# A helical minibinder against the transcription modulator YdgT

## The starting design and how it sits

The starting design is a 92-residue minibinder that lays its second and third helices against the transcription modulator YdgT. All structures and outcomes here come from computation, and none has been checked at the bench.

Target sequence: MTALDYLLKFRKVNNLDSLEKLYDHLNYSLTDDNDIINMYRAADHRRAELVSGGRLYDMGRVPKSVWRYVM

Starting binder sequence: SKLQRLAKALLKKLDKIKKRANDEEKKFISAIQVNIKKAAKVGNVEKFIKLLNVLVLHAKEVIEESGLDKHSTKIVNEVISALEEVIAELKQ

Here is the predicted structure of the unmutated complex.
Amino acid sequence: MTALDYLLKFRKVNNLDSLEKLYDHLNYSLTDDNDIINMYRAADHRRAELVSGGRLYDMGRVPKSVWRYVM
Amino acid sequence: SKLQRLAKALLKKLDKIKKRANDEEKKFISAIQVNIKKAAKVGNVEKFIKLLNVLVLHAKEVIEESGLDKHSTKIVNEVISALEEVIAELKQ
Repeated sequence: MTALDYLLKFRKVNNLDSLEKLYDHLNYSLTDDNDIINMYRAADHRRAELVSGGRLYDMGRVPKSVWRYVM
Repeated sequence: SKLQRLAKALLKKLDKIKKRANDEEKKFISAIQVNIKKAAKVGNVEKFIKLLNVLVLHAKEVIEESGLDKHSTKIVNEVISALEEVIAELKQ
């Protein structure tokens, strides 16, 4: 799965608590290295969207000023 | 095996870093440890090195994309150093 594929999965949830539950499930279940890194990138992106009031950004287009809460 | 010894030592070192970490940093470290444990069970050195490189890449991306404070940056850099040390040891 691509990072965009995981981002679309994460966009089905609309708050940080639900995001972290889905992230924890995927992090536990995934075993392919490319799937893991793509999921991490998508999770970081979605956290940035949710902390910026839910604004949607294209994959890889999150402004640097928004990243201050991603972790 | 060498892989199992190094994986156990790495997990223990990450546990020590986690004791000095806040809740968000603990979650970051715990996610990494889950993947180290899964890869260690597979027992393939080449696949384990590839996973560790992926974890280093992710941690560096977090630092590069972040507004992390000084403490969180230090914690993530300590994690990177621990991972890179094991990568180097396995490549000898």

On helix 2 of the binder, K27 forms a salt bridge with target E20, A31 rests against target Y23, and V34 meets target Y28. Hydrogen bonds run from the backbone of A31 to target N27, from N35 to target N27 and Y40, and from K38 to the target's main chain. Binder E25 and F28 lie against M71, the target's last residue.

On helix 3, V54 and H58 cover target I37, with H58 also reaching target Y40. Further along, binder E61 pairs with target R41, and binder E65 sits against target W67.

Every mutation is in the binder. Each mutant is made from, and compared with, the working design, meaning the best one so far.

## The target surface from N27 to R41

The first mutant changes V to M at position 54, and predicted affinity is far lower. The valine, on helix 3, fits against target I37, whereas with methionine the binder cannot be placed reliably on the target. A plausible reading is that this spot suits a compact, branched side chain and has little room for a longer one. Valine stays.

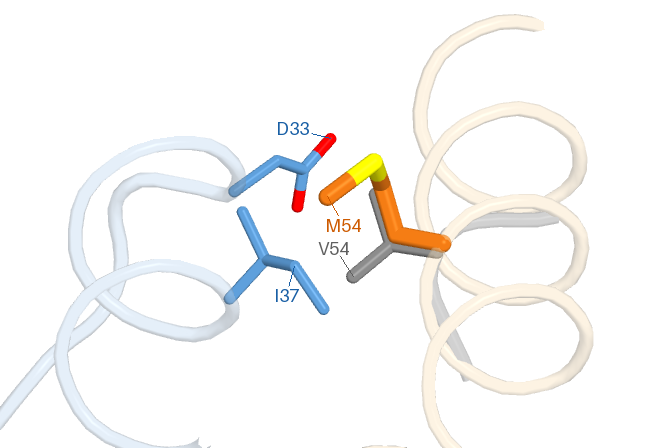
V to M at position 54 is overlaid on the earlier design's pose, with the old side chain in gray, the new one in orange, and target D33 and I37 in blue. Dashes in these pictures mark polar contacts in a single prediction; a bond that most other predictions lack is treated as absent in the text.

Changing K to L at position 38 is also expected to hurt badly. From helix 2, the lysine hydrogen-bonds to the backbone of target N27, Y28 and L30, where a target helix runs into a loop. Helix ends of this kind expose carbonyl oxygens that suit a positively charged amine. Leucine has no such group, which may be why the mutant yields no dependable bound structure. Lysine is retained.

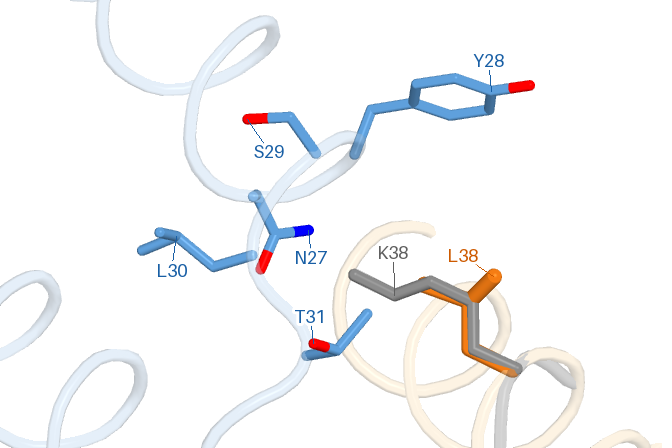
K to L at position 38 is superimposed on the earlier design's pose, beside target N27, Y28, S29, L30 and T31.

With E to F at position 61, predicted affinity again falls steeply. The glutamate on helix 3 makes a salt bridge with target R41, and the phenylalanine mutant's placement is too uncertain to assign contacts. Losing the charge pair and adding a bulky ring could both contribute. The starting design remains the working design.

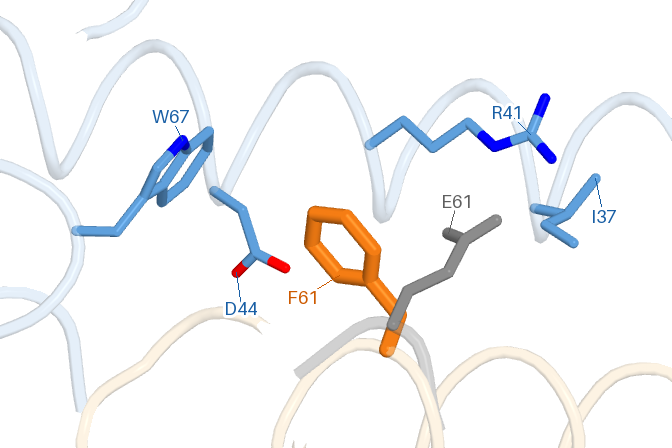
E to F at position 61 is shown with target I37, R41, D44 and W67.

## Helix 2 beside target Y23 and M71

A to S at position 31 lowers predicted affinity. Like alanine, serine lies against target Y23 and keeps the backbone hydrogen bond to target N27. It also adds a hydrogen bond to Y23, while binder E24 and V76 come into contact with target M71. These gains do not explain the decline, although a hydroxyl in a close-fitting site must give up water, and a new bond may not repay that cost. The mutation is set aside.

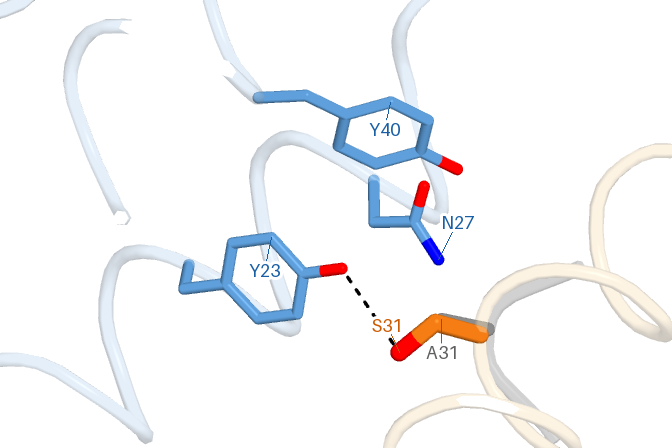
A to S at position 31 appears among target Y23, N27 and Y40.

The next mutant carries E to K at position 24, and its predicted affinity is higher. The glutamate, near the start of helix 2, only grazes target M71. Lysine settles against that methionine and hydrogen-bonds to the backbone of target Y69. Its hydrocarbon stem and terminal amine seem well matched to a chain end that offers both a nonpolar side chain and exposed carbonyls. Elsewhere, binder A31 gains a backbone hydrogen bond to target Y40 and binder L51 meets target D33, so some of the benefit may come from a shift in seating. This mutant becomes the working design.

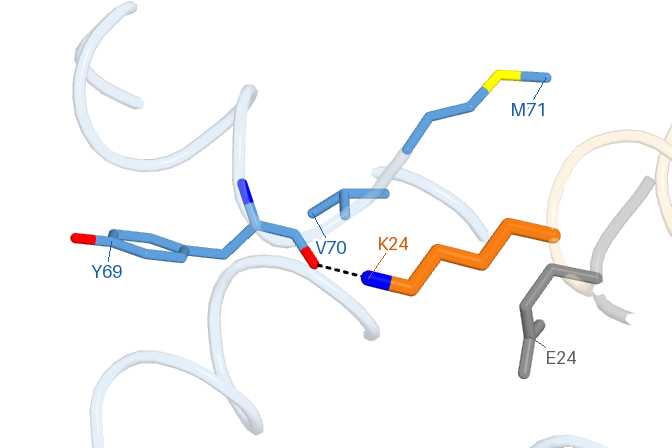
E to K at position 24 is drawn beside target Y69, V70 and M71.

Predicted affinity is much lower after K to Y at position 27. In the working design, this lysine forms salt bridges with target E20 and D24 and leans on target Y23. Tyrosine contacts the same residues and hydrogen-bonds to both acids and to the backbone of E20, but it carries no charge. Binder L51 also loses touch with target D33. The lost charge pairing or the altered seating may matter in this particular background, though the contacts do not settle the cause. Lysine stays.

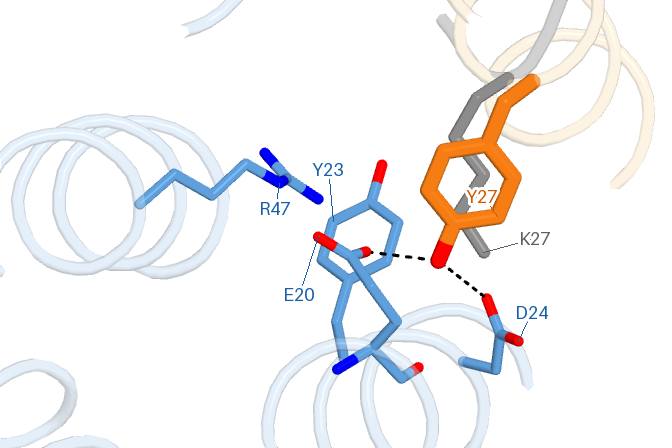
K to Y at position 27 is shown with target E20, Y23, D24 and R47.

## Around target Y40

H to R at position 58 is expected to hurt. The histidine on helix 3 lies across target I37 and Y40. Arginine keeps the Y40 contact and reaches target D44 for a salt bridge, but leaves I37. Binder A31 also loses its backbone hydrogen bond to target Y40, while binder K27 fits more closely against target E20. The compact ring's fit appears to be worth more than the added charge pair, and histidine is kept.

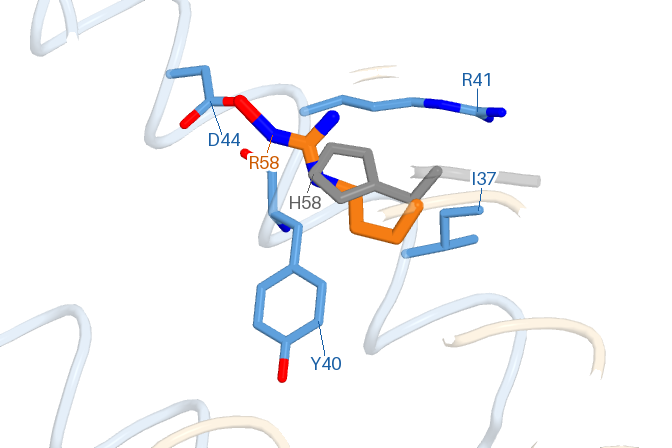
H to R at position 58 is surrounded by target I37, Y40, R41 and D44.

A to S at position 31, now made with K24 in place, leaves predicted affinity about the same. Serine again adds a hydrogen bond to target Y23, while preserving alanine's contact with that ring and its backbone bonds to target N27 and Y40. Binder K27 ends up near target R47, a like charge. The extra hydrogen bond brings no net gain in either background, so alanine remains.

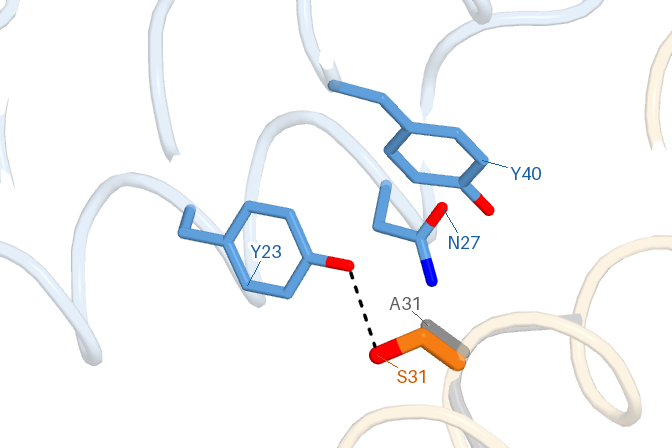
A to S at position 31 is viewed with target Y23, N27 and Y40.

Mutating I to K at position 32 raises predicted affinity. Both side chains make only glancing contact with target Y40 from helix 2, so direct contacts do not account for the result. What changes is that binder H58 gains a hydrogen bond to target D44. The effect may be indirect, through a small adjustment of the pose or a better fit of lysine to a partly exposed position. K32 joins K24 in the working design.

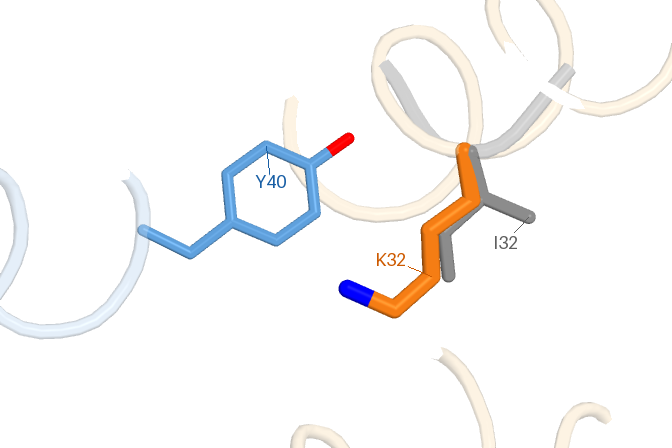
I to K at position 32 is shown near target Y40.

## The end of helix 3 and target W67

E to I at position 65 makes little difference to predicted affinity. In the working design, the glutamate merely brushes target K64 and W67. Isoleucine rests more fully on the tryptophan, but this contact may be too peripheral to add much. The mutation is not carried forward.

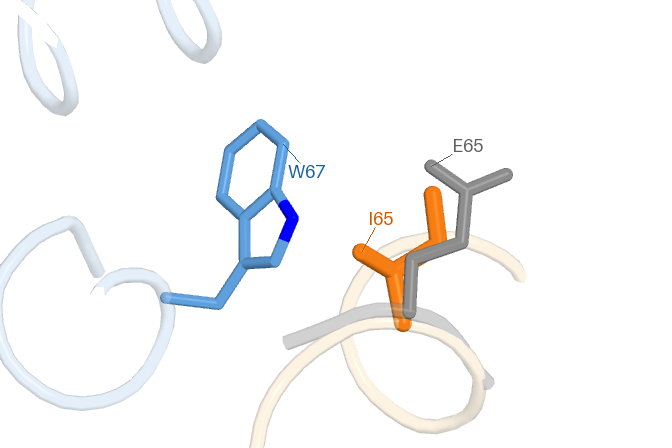
E to I at position 65 is drawn next to target W67.

One residue along, S to M at position 66 is expected to help. Serine contacts only target W67, whereas methionine extends across target D44, W67 and V70. A long, flexible, nonpolar side chain can follow the surface of the tryptophan and valine, probably filling space that serine leaves open. The gain comes despite a lost contact between binder N35 and target I36. The working design now carries K24, K32 and M66.

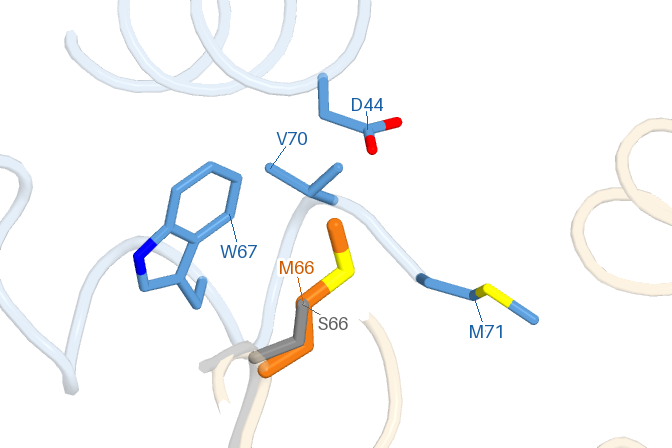
S to M at position 66 appears with target D44, W67, V70 and M71.

## The target's acidic patches and C-terminal residue

Predicted affinity is essentially unchanged by K to N at position 50. On helix 3, lysine and asparagine alike only skim target D33, which suggests that the positive charge contributes little there. Binder K27 gains some packing against target E20, with no evident benefit. The working design keeps its lysine.

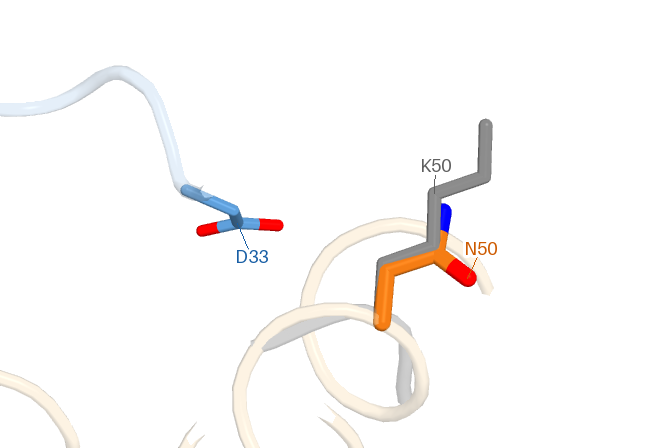
K to N at position 50 is shown near target D33.

K to Y at position 27, repeated on the present working design, leaves predicted affinity roughly level. Tyrosine again replaces the salt bridges to target E20 and D24 with hydrogen bonds, and lies against both acids and target Y23. This time, binder K47 also gains a hydrogen bond to the backbone of target T31. The same mutation is predicted to be very costly before K32 and M66 are present, so support elsewhere may make the charge at position 27 less important. Neither of those mutations can be singled out as the reason. Tyrosine is not adopted.

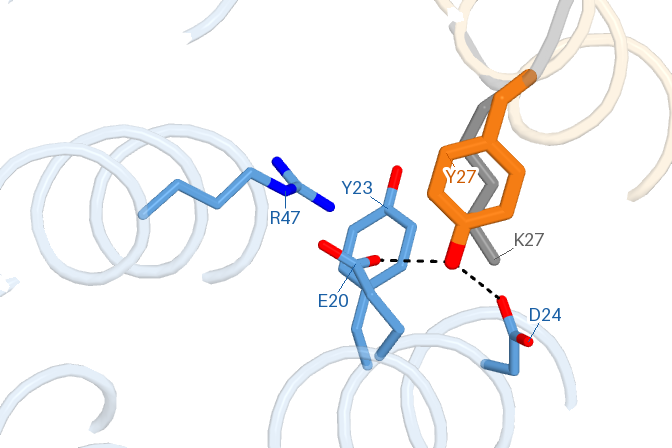
K to Y at position 27 is viewed among target E20, Y23, D24 and R47.

K to A at position 47 is expected neither to help nor to hurt. This helix 3 position has only marginal contact with target D33, before and after the mutation. Since most of the side chain can go without apparent cost, it probably does little at the interface. The working design is unchanged.

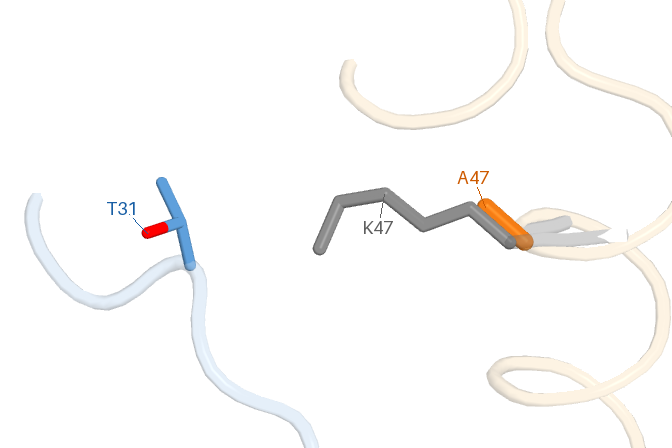
K to A at position 47 is drawn with target T31.

F to V at position 28 sharply lowers predicted affinity. The phenylalanine ring on helix 2 lies against target M71, while the shorter valine finds no consistent partner. Neighboring binder K27 also loses its contact with target Y23 and its salt bridge with target D24. Aromatic rings pair well with methionine, and this one may also hold the surrounding stretch of helix in position. Phenylalanine stays.

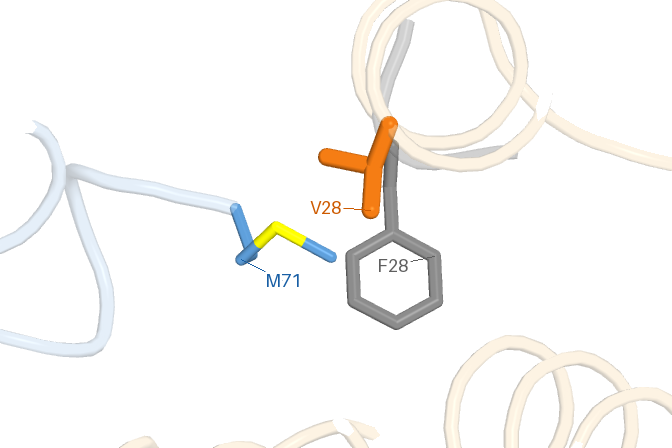
F to V at position 28 is shown beside target M71.

With K to Q at position 47, predicted affinity holds steady. Glutamine, like lysine, hardly reaches target D33. Together with the alanine mutant, this suggests that neither length nor charge matters much here, and the mutation is left out.

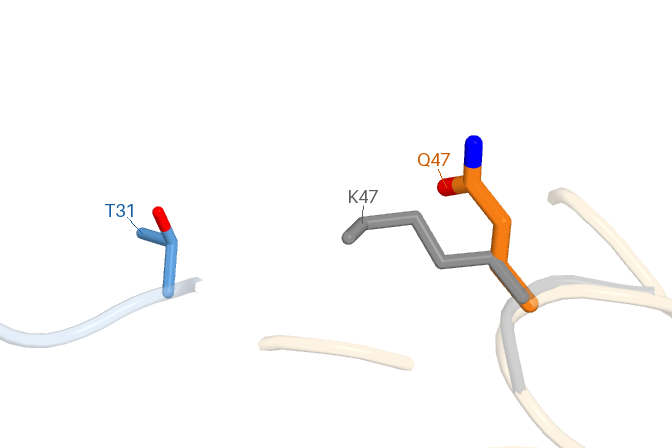
K to Q at position 47 appears with target T31.

## The interface as a whole

The best design in the series combines E to K at position 24, I to K at position 32 and S to M at position 66. Its predicted affinity is far higher than that of the starting design, and its interface is modelled with confidence.

Final binder sequence: SKLQRLAKALLKKLDKIKKRANDKEKKFISAKQVNIKKAAKVGNVEKFIKLLNVLVLHAKEVIEEMGLDKHSTKIVNEVISALEEVIAELKQ

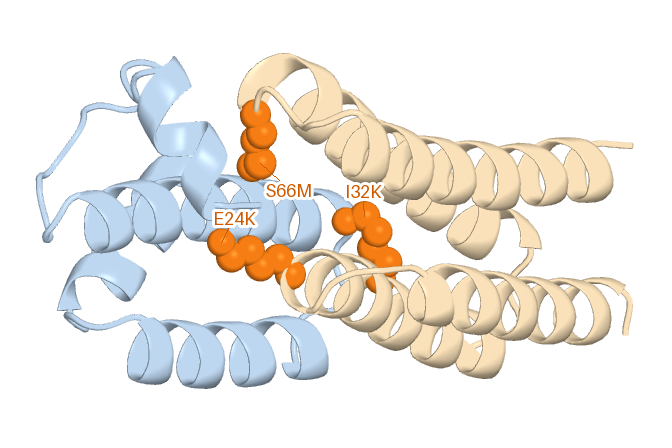
The whole final complex shows the target in pale blue and the binder in pale orange, with the side chains that differ from the start as orange spheres.

The predictions favor a binder that covers the target's nonpolar patches with side chains of matching size. That means a compact valine at position 54 on target I37, histidine at 58 across target I37 and Y40, and a small alanine at 31 against target Y23. Near the target's C terminus, larger groups are preferred: an aromatic ring at 28 for target M71, and a long nonpolar chain at 66 for target W67 and V70.

Among the polar positions, they favor lysines at 38 and 24 to bond with the target's backbone, and glutamate at 61 opposite target R41. Lysine is the safer choice at 27, facing target E20 and D24, and is preferred to isoleucine at 32 despite little direct contact. Positions 47, 50 and 65 tolerate the mutations tried.

The changes to avoid, on these predictions, are lengthening the side chain at 54, shrinking it at 28, and putting hydrophobic residues in place of the charges at 38 or 61. An added polar contact is not enough to justify a mutation either: serine at 31, tyrosine at 27 and arginine at 58 all form new ones, and none raises predicted affinity.